# Substitutions in an antibody Fv against a bacterial metallothionein

The target is a bacterial metallothionein: MQTILKSEITCPACGYKKEENMPTNACQFFYECKDCKIVLKPKEGDCCVYCSYGTVPCPPIQQNKSCC

The starting Fv, numbered sequentially along each chain (H: marks heavy-chain residues, L: light-chain residues, and target residues have no prefix): VH: EVQLVESGGGLVQPGGSLRLSCAASGFTIRLYSMNWVRQAPGKGLEWVGEINVQVKPITTHYAESVKGRFTISRDDSKNSLYLQMNSLKTEDTAVYYCARVDLIRDQPGLFLKTFDPWGQGTTVTVSS VL: DIVMTQTPLSLSVTPGQPASISCKSSQSLLRSNGNTFLNWVLQKPGQSPQRLIYEVSKRFSGVPDRFSGSGSGTDFTLKISRVEAEDVGVYYCMQNGENPTFGQGTKLEIK

Co-folded model of the target and the binder:
Amino acid sequence: MQTILKSEITCPACGYKKEENMPTNACQFFYECKDCKIVLKPKEGDCCVYCSYGTVPCPPIQQNKSCC
Amino acid sequence: EVQLVESGGGLVQPGGSLRLSCAASGFTIRLYSMNWVRQAPGKGLEWVGEINVQVKPITTHYAESVKGRFTISRDDSKNSLYLQMNSLKTEDTAVYYCARVDLIRDQPGLFLKTFDPWGQGTTVTVSS
Amino acid sequence: DIVMTQTPLSLSVTPGQPASISCKSSQSLLRSNGNTFLNWVLQKPGQSPQRLIYEVSKRFSGVPDRFSGSGSGTDFTLKISRVEAEDVGVYYCMQNGENPTFGQGTKLEIK
């Protein structure tokens, strides 16, 4: 299964959607919304913002690695 | 308990260079975005630039007045932030502060940005 | 950049009397999520700046309740209901939704 590097993240505060290129070697814990500028962190139990708010999980999770 | 201490200020001629340091204690600089803000004698506060760690890859941004001349960097092993200032002008004369971007919870999982703490400042004088 | 304009630039107040500082932004500070990224910062004489109010009206811990912020969109006000000697300094409004920008500052003095 090929690792997907693009994810559409949806801001839970304003609904803004942005396609992002995810880091390949790290779990991203903080994310600044490009529209409303609020800073997100993952939902409880999720390891990265893309797991919580994106269309696909971050690359380390797709590859069965631990987050961070 | 959290503190920032700037150093490296001094007198320099126009066209010269200077490197400011900002030593952090009580927190790990790697985890926080950081800013430089300056204050010319008798004037108000002016934002200089930031290093943003809430994005990957980490980015830097600068005020138009310093873009191309100033560079922000950090050394995580020394828990320190730096400002490299090149091609200095007399209008760069100011007290330079570093400031941490602290995150304040707005709602669960949602945070607002604020500057806290600020350092005590270091004075740069650019004069012939 | 968003321009922040403060009035007055200097204010001399008898102790115990109120003070009011106006701040206007060149464009709305209201974001699509309902937040307004307007802050107030105080620089006491000989000190570095310190945070005072965020989100227009929310006081940081340790800020006395005699400080109150109000306003919306582009027009904002900081009020001190009864000025005390410890309130002297320069008050800045600032926005931090984009590249941060500050008002010119309002110097508060006791007469």

All structures and binding effects described here come from computed models of the complex, not from measurements.

## Design 1: H:F111W

The starting Fv is the first template, the design to which substitutions are applied and compared. In CDR-H3, H:F111 lies against V39 and K41 and shares a backbone hydrogen bond with V39. Replacing it with tryptophan is predicted to be damaging. The variant has no reliable pose, but the double ring may be too bulky where the backbones meet.

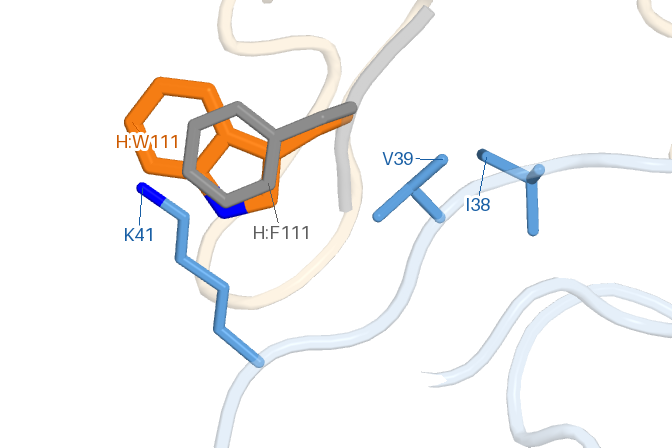
H:F111W beside I38, V39 and K41, with the old side chain gray, the new one orange and target residues blue. Only one of the repeated predictions is pictured each time, with dashes for its possible hydrogen bonds; a bond that most other predictions lack is treated as absent in the text.

## Design 2: H:L110Y

The neighboring H:L110, which touches A13 and I38, becomes tyrosine. The prediction is again damaging, and the binding geometry is uncertain. A long, rigid ring with a polar tip may fit this nonpolar patch less well than leucine.

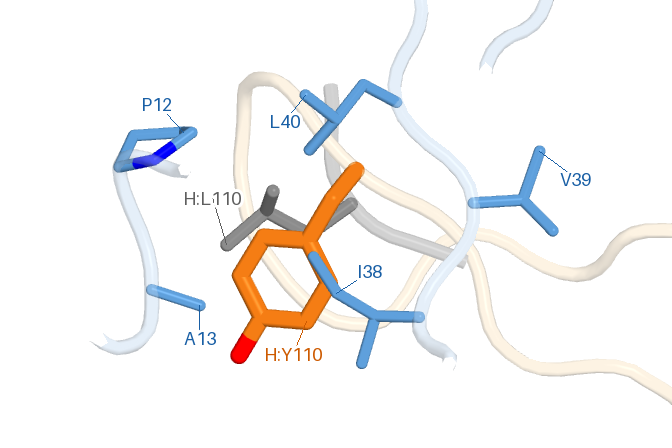
H:L110Y with P12, A13 and I38.

## Design 3: H:N52T

In CDR-H2, threonine replaces H:N52, which only grazes E32. The substitution is predicted to be tolerated, with essentially no change, so the template stays. Threonine makes no consistent target contact, and there was probably little to lose here.

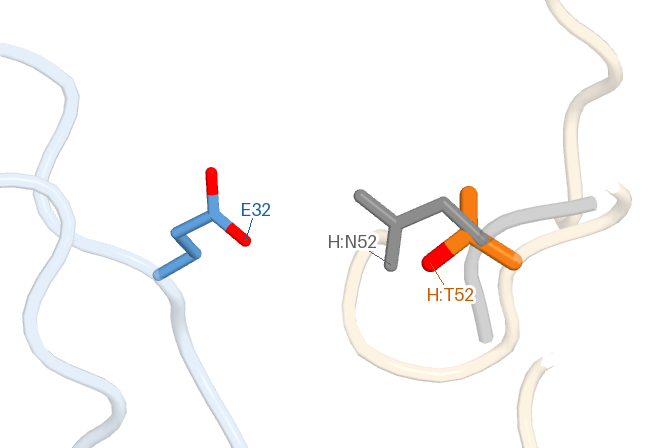
H:N52T near E32.

## Design 4: L:N33I and L:G97Y

L:N33 in CDR-L1, resting against A13, C14 and C36, becomes isoleucine, while L:G97 in CDR-L3, just within reach of K37, becomes tyrosine. Together they are predicted to be damaging. Neither new side chain can be placed with confidence. Losing a compact polar residue or adding bulk at a glycine could each be responsible.

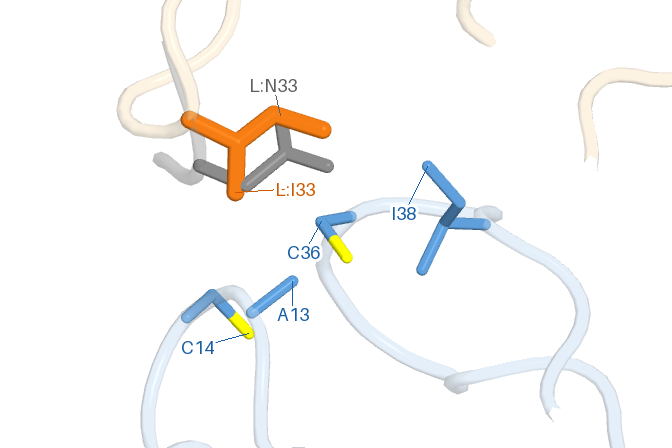
L:N33I among A13, C14, C36 and I38.

## Design 5: H:F111S and L:N33Q

Serine replaces the H:F111 ring that covers V39 and K41, and glutamine lengthens L:N33 beside A13, C14 and C36. This pair is predicted to be damaging and leaves the pose unresolved. Loss of the ring's packing is a plausible cause, although the longer amide may also fit poorly.

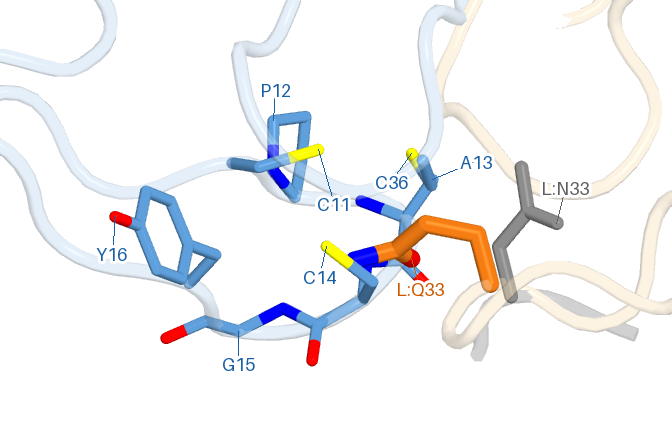
L:N33Q, overlaid on the template's pose, near A13, C14 and C36.

## Design 6: H:F111D and L:E98L

Here H:F111, on V39 and K41, becomes aspartate, and L:E98 in CDR-L3, which brushes K37, becomes leucine. A damaging effect is predicted, with no dependable contacts to inspect. Aspartate probably suits the hydrophobic V39 badly despite the nearby K41, but removing the light-chain charge could also contribute.

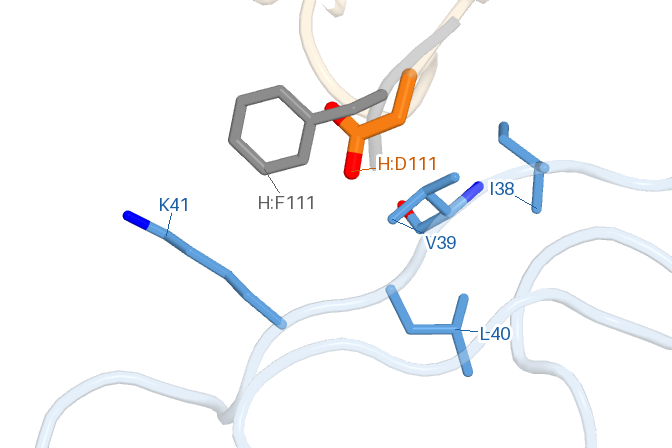
H:F111D, overlaid on the template's pose, with I38, V39, L40 and K41.

## Design 7: L:R31M

L:R31 in CDR-L1 leans on C36. Methionine in its place is predicted to be damaging. The model settles on no clear arrangement, so contacts cannot explain the result. Since methionine is also long and flexible, arginine's charged end may be what matters.

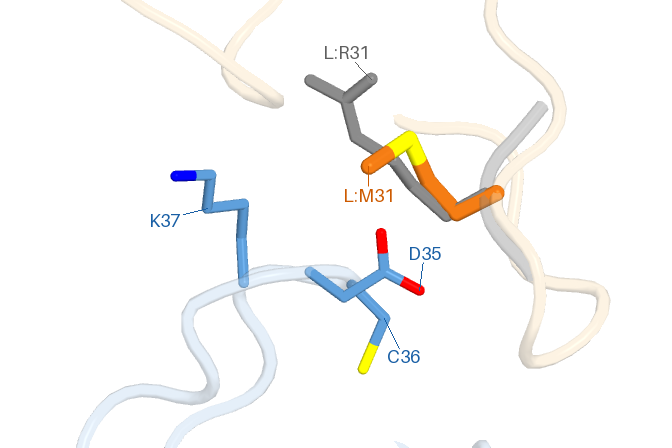
L:R31M beside D35, C36 and K37.

## Design 8: L:S32F

Next along CDR-L1, L:S32 forms a hydrogen bond with D35. Changing it to phenylalanine is predicted to be damaging. The ring's position is uncertain, but it cannot hydrogen-bond as a hydroxyl does and is probably a poor neighbor for a carboxylate.

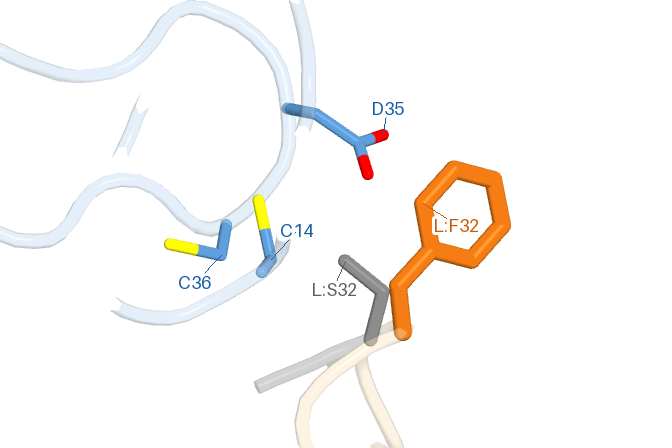
L:S32F with C14, D35 and C36.

## Design 9: L:S32W

The same serine, the partner of D35, now becomes tryptophan. This too is predicted to be damaging, and no trustworthy pose emerges. Tryptophan can donate a hydrogen bond, but its large ring is unlikely to present that donor where serine does.

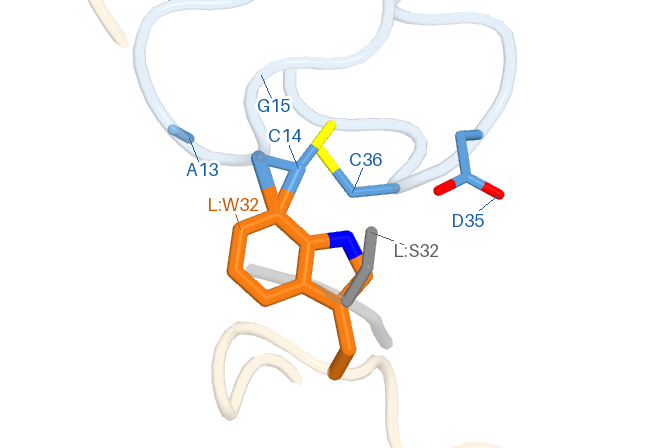
L:S32W near C14, D35 and C36.

## Design 10: H:K56Y

In CDR-H2, tyrosine replaces H:K56, which lies along P23 and Q28. The substitution is predicted to be advantageous, and this design becomes the template. H:Y56 keeps the P23 contact and exchanges Q28 for M22. Aromatic rings often pack well against proline and methionine, so this surface probably suits tyrosine better than a flexible, charged lysine.

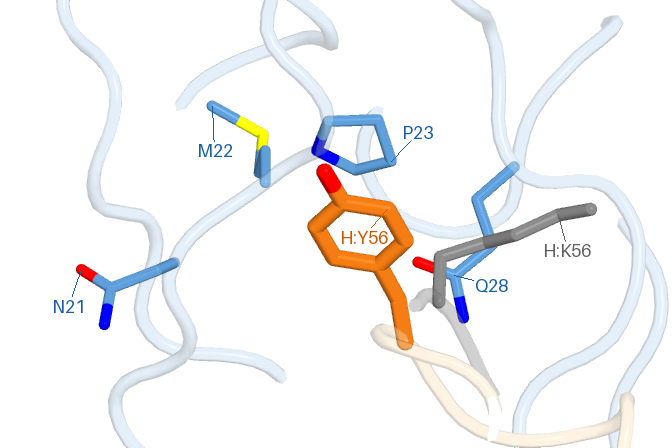
H:K56Y with N21, M22, P23 and Q28.

## Design 11: L:S32W

On the template carrying H:Y56, tryptophan again replaces L:S32, which still bonds to D35. The effect is predicted to be strongly damaging, and the complex cannot be modelled reliably. The heavy-chain gain does not compensate, consistent with a local need for a small polar residue.

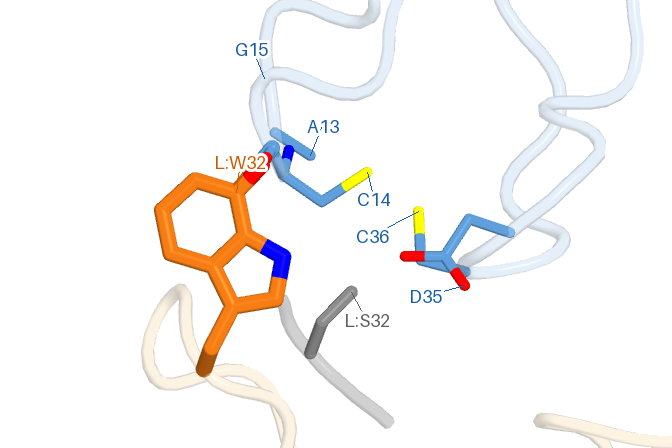
L:S32W beside A13, C14, G15, D35 and C36.

## Design 12: L:R31W

L:R31, still against C36, becomes tryptophan. The prediction is severely damaging, with no well-defined pose. Methionine and tryptophan differ in shape but both remove the positive charge, which may complement the nearby D35. That remains an inference, since the template shows no salt bridge there.

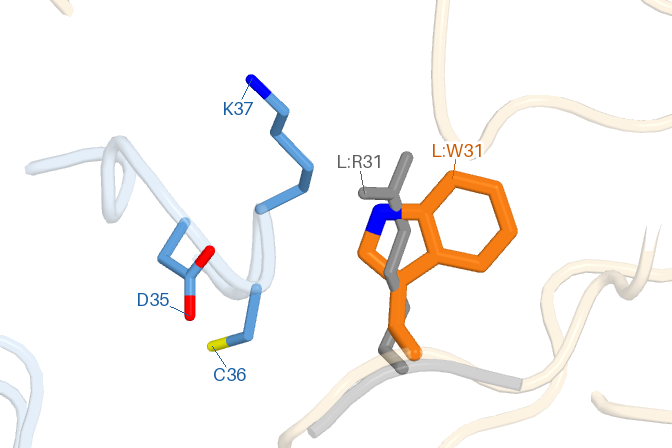
L:R31W with D35, C36 and K37.

## Design 13: H:Q54F

In the current template, H:Q54 of CDR-H2 touches V39 and makes a backbone hydrogen bond with E32. Phenylalanine here is predicted to be strongly advantageous and joins H:Y56 in the template.

H:F54 retains the backbone bond and packs against F30, Y31, E32 and V39. A hydrogen bond from H:N52 to E32, present in the preceding template, is lost. Covering the hydrophobic F30 and V39 with a ring probably outweighs that loss.

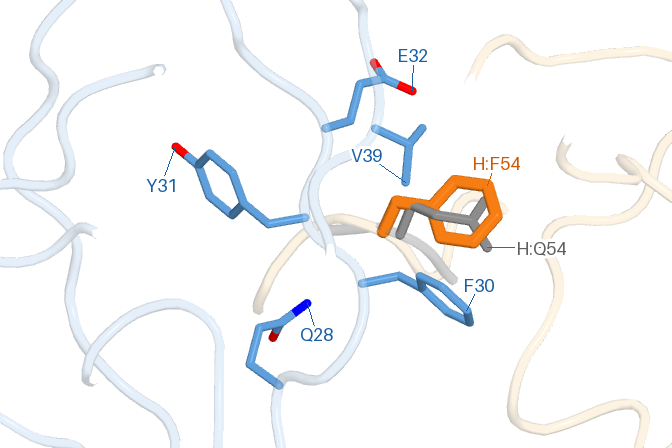
H:Q54F among F30, Y31, E32 and V39.

## Design 14: H:D106I and H:F111Y

Two CDR-H3 residues change: H:D106, which scarcely reaches I38, becomes isoleucine, and H:F111, on V39 and K41, becomes tyrosine. The pair is predicted to be advantageous, and both enter the template.

H:I106 now rests on I38, while H:Y111 preserves phenylalanine's packing and its backbone bond to V39. Nearby, H:N52 regains its bond to E32, H:V55 takes over the packing against E32 from H:F54, H:L110 shifts from I38 to P12, and H:Y56 loses M22. Isoleucine plausibly suits I38 better than a carboxylate does, and tyrosine keeps the single ring missing from the other H:111 variants. Neither substitution is tested alone, so neither can take the credit.

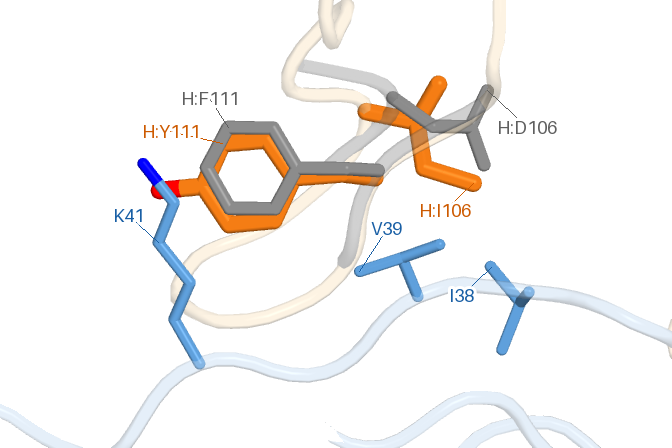
H:D106I and H:F111Y with I38, V39 and K41.

## Design 15: H:L110I and L:G97A

H:L110, now against P12, becomes isoleucine, and L:G97, at the fringe of K37, becomes alanine. The combination is predicted to be tolerated but neutral, and the template is kept. H:I110 touches P12, A13 and I38, while H:I106 loses I38 and L:A97 remains marginal. The two isoleucines may simply trade the same surface.

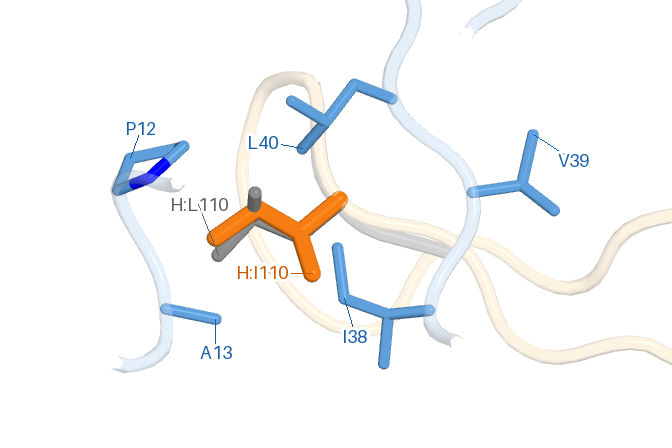
H:L110I beside P12, A13 and I38.

## The design with H:Q54F, H:K56Y, H:D106I and H:F111Y

Design 14 is the best overall, with a confidently modelled interface and predicted binding far better than that of the starting Fv.

Its sequence is: VH: EVQLVESGGGLVQPGGSLRLSCAASGFTIRLYSMNWVRQAPGKGLEWVGEINVFVYPITTHYAESVKGRFTISRDDSKNSLYLQMNSLKTEDTAVYYCARVDLIRIQPGLYLKTFDPWGQGTTVTVSS VL: DIVMTQTPLSLSVTPGQPASISCKSSQSLLRSNGNTFLNWVLQKPGQSPQRLIYEVSKRFSGVPDRFSGSGSGTDFTLKISRVEAEDVGVYYCMQNGENPTFGQGTKLEIK

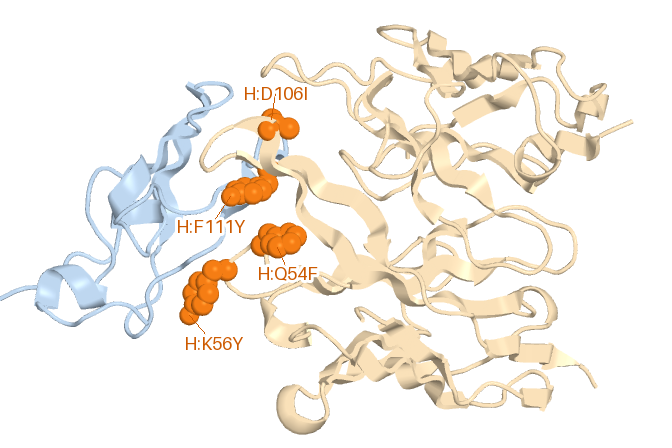
The whole final complex, with the target pale blue, the binder pale orange and side chains that differ from the start as orange spheres.

## What this target wants from a binder

The predictions favor heavy-chain loops that cover the target's nonpolar surface. The clearest evidence is for aromatic rings at H:54, against F30 and V39, and at H:56, against P23. H:L103 and H:L112 add packing around F30, I38 and V39, and isoleucine at H:106 is favored in combination with tyrosine at H:111. A single aromatic ring appears to suit H:111, and an aliphatic side chain H:110.

Polar contacts surround this packing in the model: backbone hydrogen bonds from H:F54 to E32, H:G109 to K41 and H:Y111 to V39, plus a salt bridge from H:K113 to E32.

In CDR-L1, the predictions favor keeping arginine at L:31 and serine at L:32, facing C36 and D35. Asparagine at L:33 is probably worth keeping too, although it is changed only in pairs. They argue against hydrophobic replacements in this loop, tyrosine at H:110, and tryptophan or, less certainly, small polar residues at H:111.